The target was the HTH araC/xylS-type domain-containing protein from Hydrocarboniphaga effusa.

Target sequence: MNRLDGDPGASVAASRRASGTSLRMLEARAFIEAHFTHPITPTRIARHVGLATPLLNREFQRAFGESPRQVLMNCRMRAAHDRLADGTPTTEVALQVGYHSDRTFAADYRKWLSAAQ

Starting minibinder sequence: MYEGYSEKELLEEIDRVGDEAKRLAAKYGDRLKEEVDEEIKDVKRNIEEAKGMSRSERREALEMLLSDAEWLRRDIA

The predicted pose of the binder on its target:
Amino acid sequence: MNRLDGDPGASVAASRRASGTSLRMLEARAFIEAHFTHPITPTRIARHVGLATPLLNREFQRAFGESPRQVLMNCRMRAAHDRLADGTPTTEVALQVGYHSDRTFAADYRKWLSAAQ
Amino acid sequence: MYEGYSEKELLEEIDRVGDEAKRLAAKYGDRLKEEVDEEIKDVKRNIEEAKGMSRSERREALEMLLSDAEWLRRDIA
């Protein structure tokens, strides 16, 4: 668990390698990390940092190697993973990380676990 | 991935999927409904802004807006 905090560390490393990561892209990522339990979209994130959505998606991918939607998903799935490990029931965990569909949550979580291999 | 859609069809699908997401959210109470309403308002604002873009940029923006609406619906459904 502690050695699996790759997204924050990977984000910093990607920022250094990409060089020139703007404050807008760091702010966009911070916004996702602060609000991932809410039904936000790339459109809302782009508005938060004052960019058109296509530009946000392109620059975010360039800066971090992941789309805003991928970062949001990873935030949700990491939090879900921790809550499940603490014994919180699956239906409660789904709601806590922003899902109102148990089926969709289970499918996304299963897919995330497979990708972590 | 909306290669077969006209711009009119993209706009119609954004409306349809957005309306469906709002209706689904209402089933879970006023708080979720209000949050989803705000997201769909942002999508519609971006449609208006896209009208000032070049044809190719507008196409990309509309496809992304439909994808956003579809993803929003997915998490609720």
């Amino acid at each position: 668990m502690n050695r699996l905090d790759g997204d924050p560390g990977a984000s910093v490393a990607a920022s250094r390698r990409a060089s020139g990561t703007s404050l807008r892209m760091l702010e966009a990522r911070a916004f996702i990390e602060a609000h991932f339990t809410h039904p936000i979209t790339p459109t809302r994130i782009a508005r938060h940092v004052g960019l058109a959505t296509p530009l946000l998606n392109r620059e975010f991918q360039r800066a971090f190697g992941e789309s805003p939607r991928q970062v949001l998903m990873n935030c949700r799935m990491r939090a879900a993973h921790d809550r499940l490990a603490d014994g919180t029931p699956t239906t409660e965990v789904a709601l806590q990380v922003g899902y109102h569909s148990d089926r969709t949550f289970a499918a996304d979580y299963r897919k995330w676990l497979s990708a972590a291999q | 991935m909306y290669e077969g859609y006209s711009e009119k069809e993209l706009l119609e699908e954004i409306d349809r999927v957005g309306d469906e997401a709002k209706r689904l959210a209402a089933k879970y109470g006023d708080r979720l409904k209000e949050e989803v309403d705000e997201e769909i308002k942002d999508v519609k604002r971006n449609i208006e802004e896209a009208k000032g873009m070049s044809r190719s940029e507008r196409r990309e923006a509309l496809e992304m807006l439909l994808s956003d609406a579809e993803w929003l619906r997915r998490d609720i459904a």

All structures and binding changes here came from computation on predicted interfaces, and none was measured.

## Step 1: E35L and L65A

Where E35L and L65A were made, the binder's predicted affinity was roughly preserved, and neither was kept. Leucine at 35 still lay against target P39 but could not hydrogen-bond to H38 as glutamate had. Alanine at 65 no longer reached target T43. These contacts may have been dispensable, or offset by new ones to target R47.

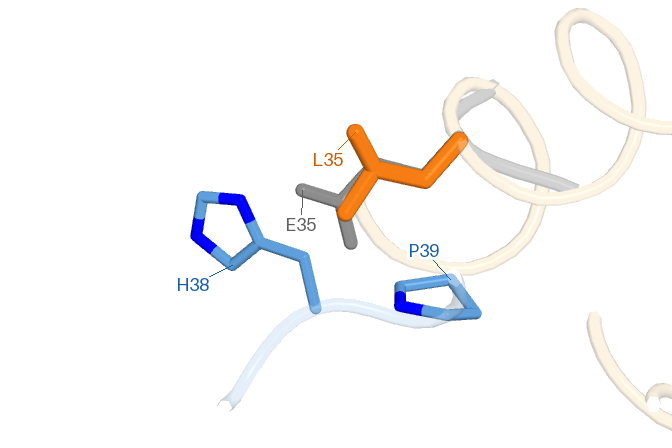
E35L beside target H38 and P39, with the old side chain gray, the new one orange and target residues blue. In every panel, a dashed line is a polar contact in that particular model; the text goes by what most predictions agree on, which may be fewer bonds.

## Step 2: E38D and V43N

E38D with V43N versus the best design so far: predicted binding greatly favored the existing design, which stayed. On the binder's second helix, E38 had only grazed target R44, and V43 target T43. The variant could not be placed reliably, a result such light contacts did not explain.

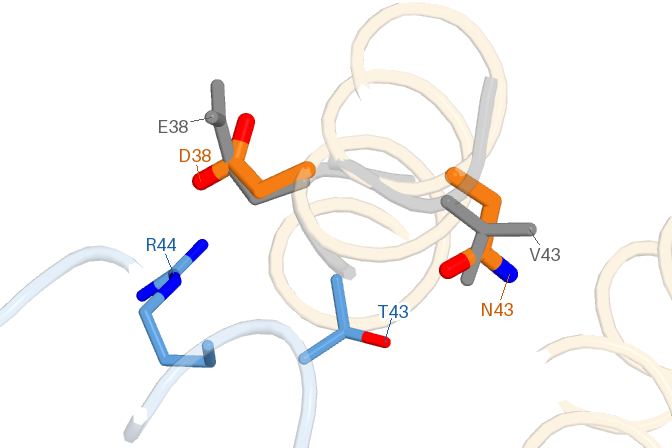
V43N and E38D, overlaid on the earlier pose, near target T43 and R44.

## Step 3: A61I and D68M

A61I and D68M, compared with the best design so far, produced far looser predicted binding and were dropped. No dependable pose emerged. On the third helix, A61 had rested against target P54, while D68 had hydrogen-bonded to T43 and formed a salt bridge with R69. Methionine could not replace that polar chemistry, and isoleucine may have crowded the proline.

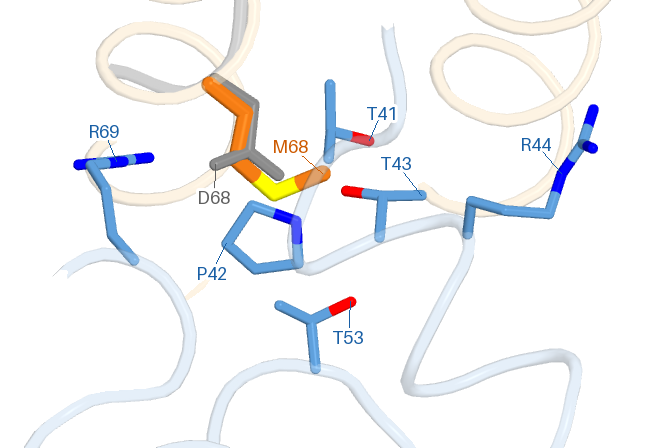
D68M, overlaid on the earlier pose, near target T41, P42, T43 and R69.

## Step 4: R45A and N46Q

Consider R45A with N46Q. The pair helped predicted binding and was carried forward. Binder R45 had placed a positive charge near target R47, so alanine plausibly relieved repulsion. The longer glutamine at 46 preserved asparagine's packing against target T43.

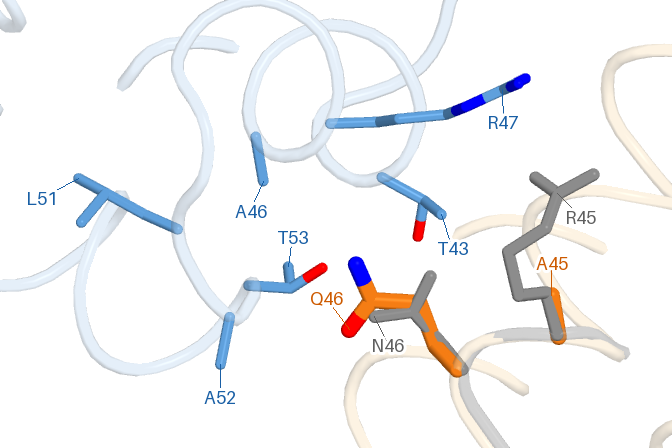
N46Q and R45A near target T43, R47 and T53.

## Step 5: D42E and W71E

With D42E and W71E, predicted affinity climbed, and both were kept. Binder D42 had formed salt bridges with target R44 and R47. The longer glutamate retained the R47 bridge and lay against T43, R44 and R47. E71 kept tryptophan's contact with target R69 but not with target L72.

Nearby, binder Q46 gained hydrogen bonds to target T43 and T53, and binder E49 paired with R47, although binder E39 lost its hydrogen bonds to T41. Added acidity probably suited this arginine-rich surface.

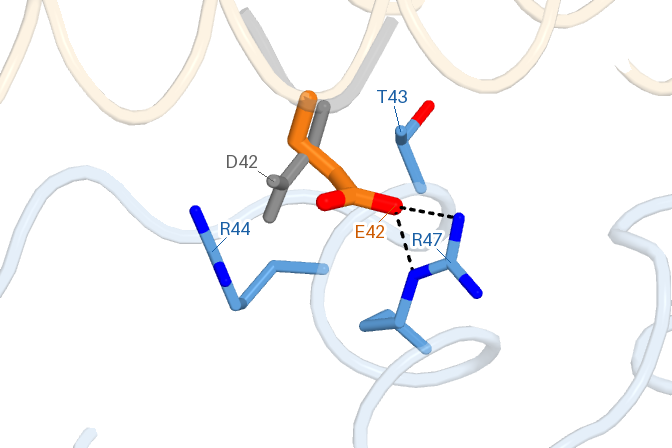
D42E beside target T43, R44 and R47.

## Step 6: E39D and A61F

E39D with A61F against the best design so far: the variant fell far behind in predicted binding and was discarded. Its position on the target was uncertain. The shorter aspartate may have missed target R44, the salt-bridge partner of binder E39, or phenylalanine may have been too bulky beside target P54.

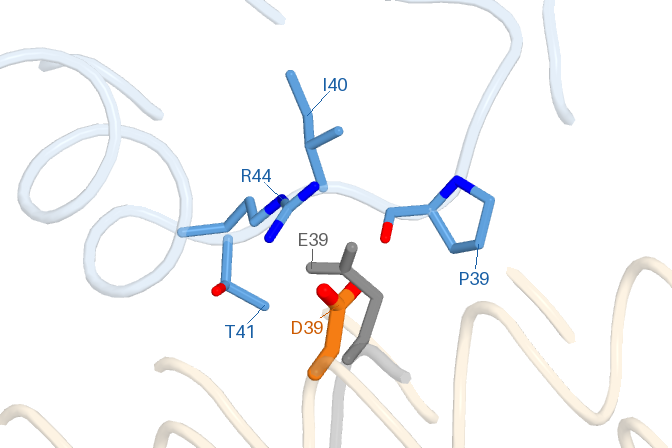
E39D near target P39, T41 and R44.

## Step 7: Q46D and M53V

Q46D and M53V gave much weaker modelled binding and were not retained. D46 gained a salt bridge with target R47 but lost glutamine's hydrogen bond to the T43 backbone. In the binder's loop, V53 gave up methionine's faint contact with target A52. Binder E60 and A61 also left target P54, so disturbed packing may have outweighed the new charge pair.

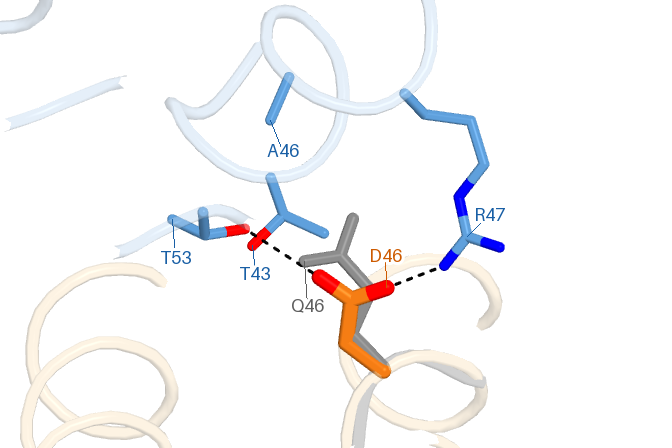
Q46D near target T43, R47 and T53.

## Step 8: E57H and A61M

Take E57H with A61M. The pair badly hurt predicted binding and was set aside. H57 lost glutamate's slight contact with target P54, while M61 touched A52 as well as P54. Binder D68 lost its salt bridge with target R69, which paired with binder D75 instead. Extra bulk at 61 may have displaced the helix.

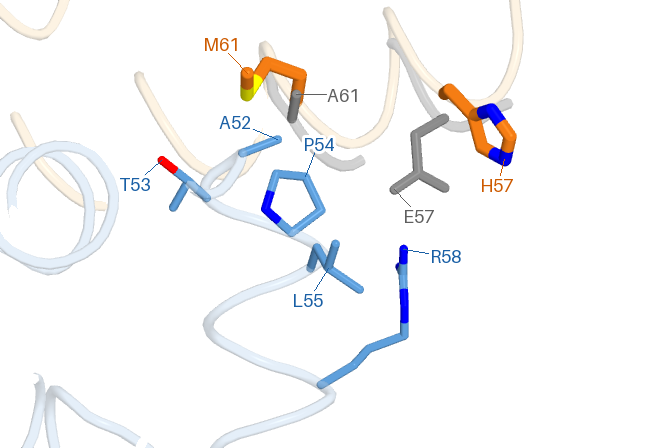
A61M and E57H near target A52, P54 and R58.

## Step 9: E39Q and E60D

Where E39Q and E60D were introduced, predicted affinity fell steeply, and both were dropped. Neutral Q39 hydrogen-bonded to target P39 and T41 but gave up the R44 salt bridge. The shorter D60 lost both its packing against target P54 and its bridge to R58. The new hydrogen bonds apparently could not make up for these losses.

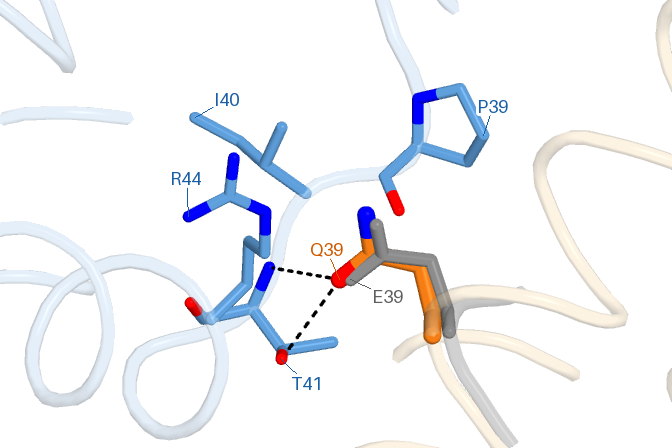
E39Q beside target P39, I40, T41 and R44.

## Step 10: E39F and D75V

E39F with D75V versus the best design so far: predicted binding strongly favored the existing design, which stood. F39 lay against target T41, with no charge to offer R44. V75 lost aspartate's salt bridge with target R76 but kept its Y99 contact and backbone hydrogen bonds to H100 and S101. Binder V36 and E42 also lost packing, suggesting a disturbed second helix.

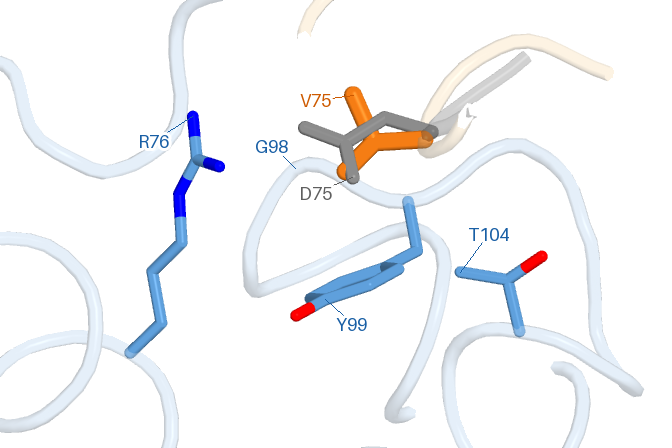
D75V near target R76, Y99 and T104.

## Step 11: L62Y and D75N

L62Y and D75N produced tighter predicted binding than the best design so far and were carried forward. Position 62 had no lasting target contact before or after. N75 kept the contacts with target Y99, H100 and S101, giving up the R76 salt bridge along with a like-charge approach to D108.

Relieved repulsion may have helped, although binder E71 now sat near D108. Valine had also removed this charge, so step 10's loss may have come from E39F, or from valine suiting this polar site poorly.

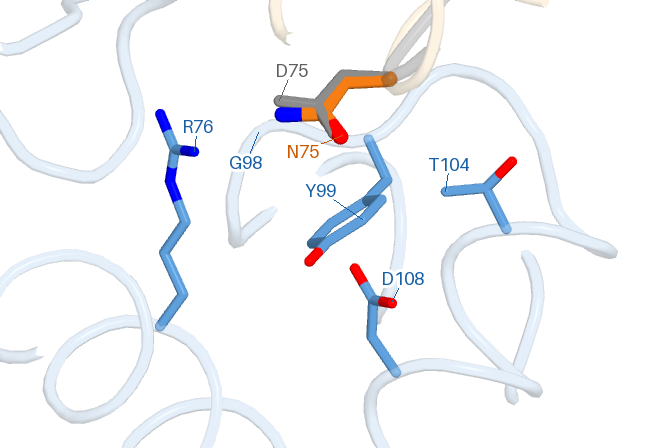
D75N near target R76, Y99 and D108.

## Step 12: A45F and L72K

Now consider A45F with L72K. Together they severely hurt predicted binding and were rejected. No reliable pose remained. Binder A45 had only brushed target R47, whereas binder L72 had nestled against P39 and T41. Lysine probably suited that nonpolar contact poorly, though phenylalanine could also have interfered.

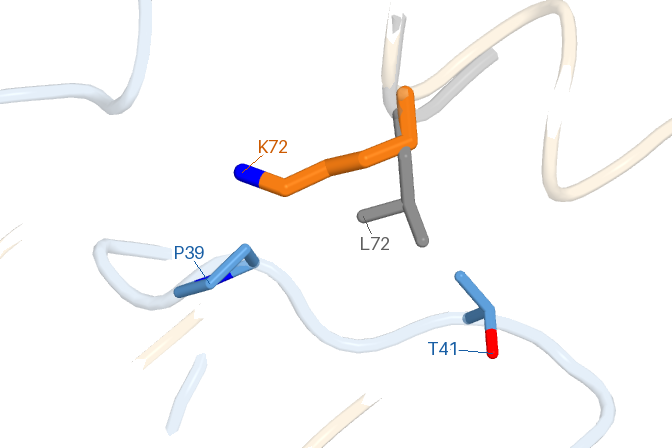
L72K beside target P39 and T41.

## Step 13: E39W and E57K

With E39W and E57K, expected affinity dropped sharply, and neither was kept. W39 hydrogen-bonded to target T41 but lost the R44 salt bridge. Binder E57 had by now paired with target R58, and lysine turned that attraction into likely repulsion.

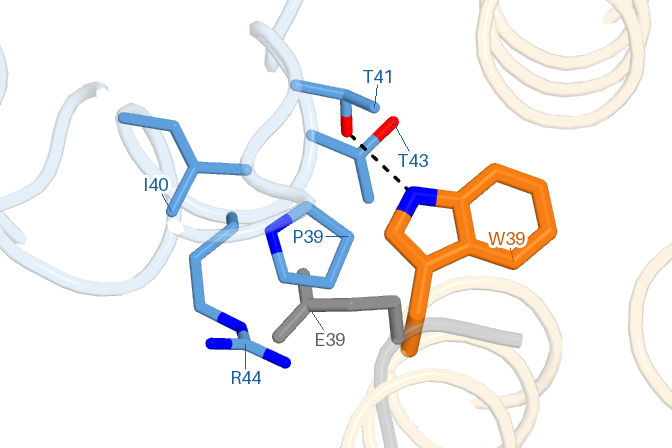
E39W near target P39, T41 and R44.

## Step 14: L32K and V36T

L32K with V36T against the best design so far: the variant trailed far behind in predicted binding and was discarded. K32 still lay against target H100, but binder Y28 lost its hydrogen bond to that residue's backbone. Threonine, though similar to valine in size, lost the contact with target P39. Added polarity probably suited this patch poorly.

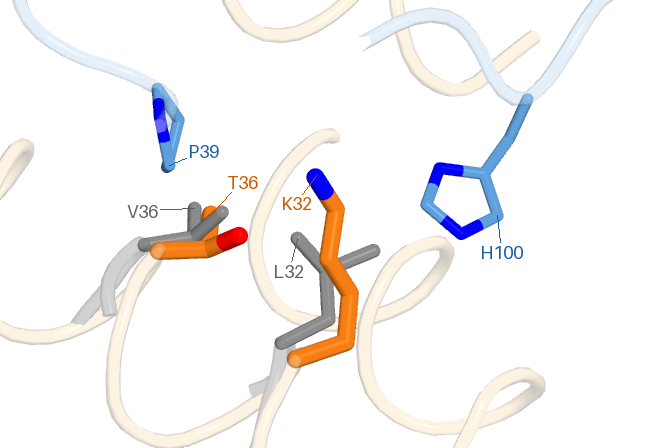
L32K and V36T near target P39 and H100.

## Step 15: E42M and L72G

E42M and L72G in the binder gave far looser predicted binding and were dropped. M42 still touched target R44 and R47 but lacked glutamate's salt bridges to them. Glycine removed leucine's packing against target P39 and T41, and may also have destabilized the helix.

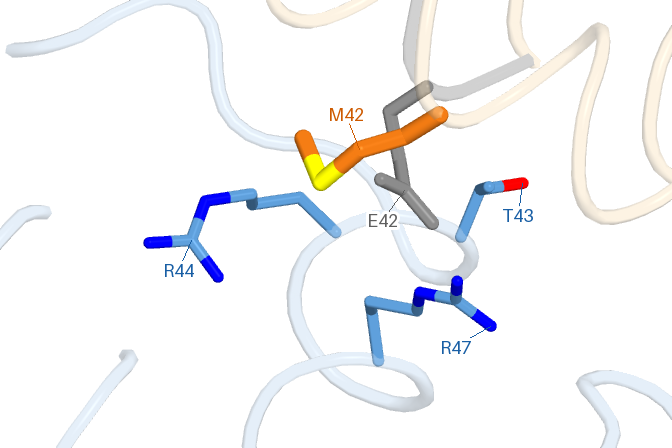
E42M beside target T43, R44 and R47.

## Step 16: R31Q and L72A

Consider R31Q with L72A. The pair greatly hurt predicted binding and was not kept. Position 31 made no stable target contact in either form, while A72 lost target P39 and only skimmed T41. As with lysine and glycine, missing leucine packing was a likely cause, though no variant tested it alone.

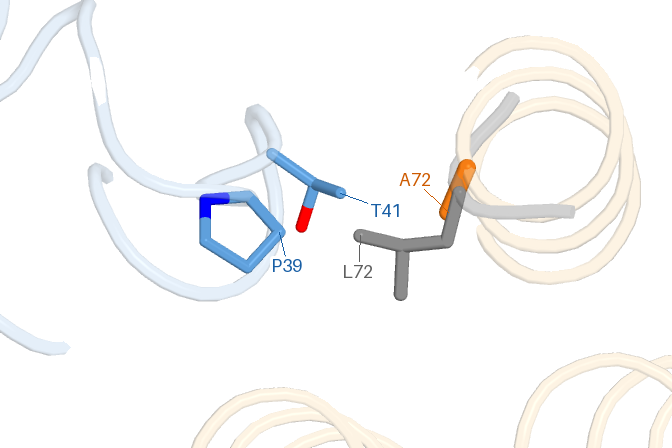
L72A beside target P39 and T41.

## The resulting design

The best design overall came from step 11 and carried D42E, R45A, N46Q, L62Y, W71E and D75N. Its predicted binding was far better than that of the start, with a confidently modelled interface.

Final sequence: MYEGYSEKELLEEIDRVGDEAKRLAAKYGDRLKEEVDEEIKEVKAQIEEAKGMSRSERREAYEMLLSDAEELRRNIA

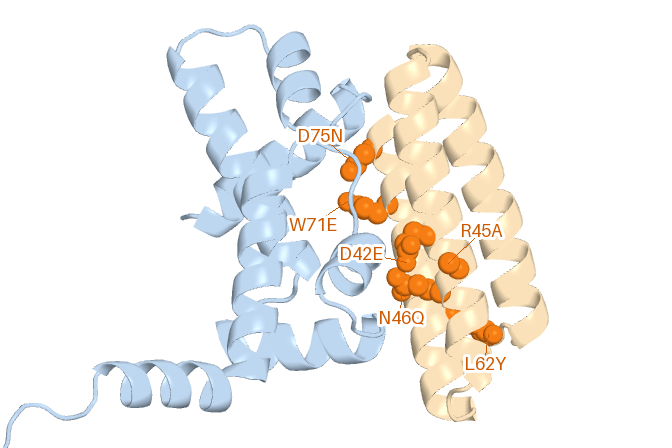
The whole final complex, with the target pale blue, the binder pale orange and side chains that differ from the start as orange spheres.

## What this target wants

Because substitutions came in pairs, preferences at single positions remained inferences. The predictions favored acidic binder residues facing the target's arginines: E39 and E42 at R44, E42 and E49 at R47, E57 and E60 at R58, and D68 at R69, where it also hydrogen-bonded to T43.

They favored nonpolar packing from binder L32 on target H100, V36 on P39, and L72 on P39 and T41, with a small alanine at 61 against P54. Neutral amides suited binder position 46, near target T43 and T53, and position 75, beside the Y99–S101 loop.

The predictions argued against positive charge at binder positions 45 and 57, bulk at 61, shortening or neutralizing E39, and shrinking or charging L72. New hydrogen bonds did not rescue variants that had given up established salt bridges and packing.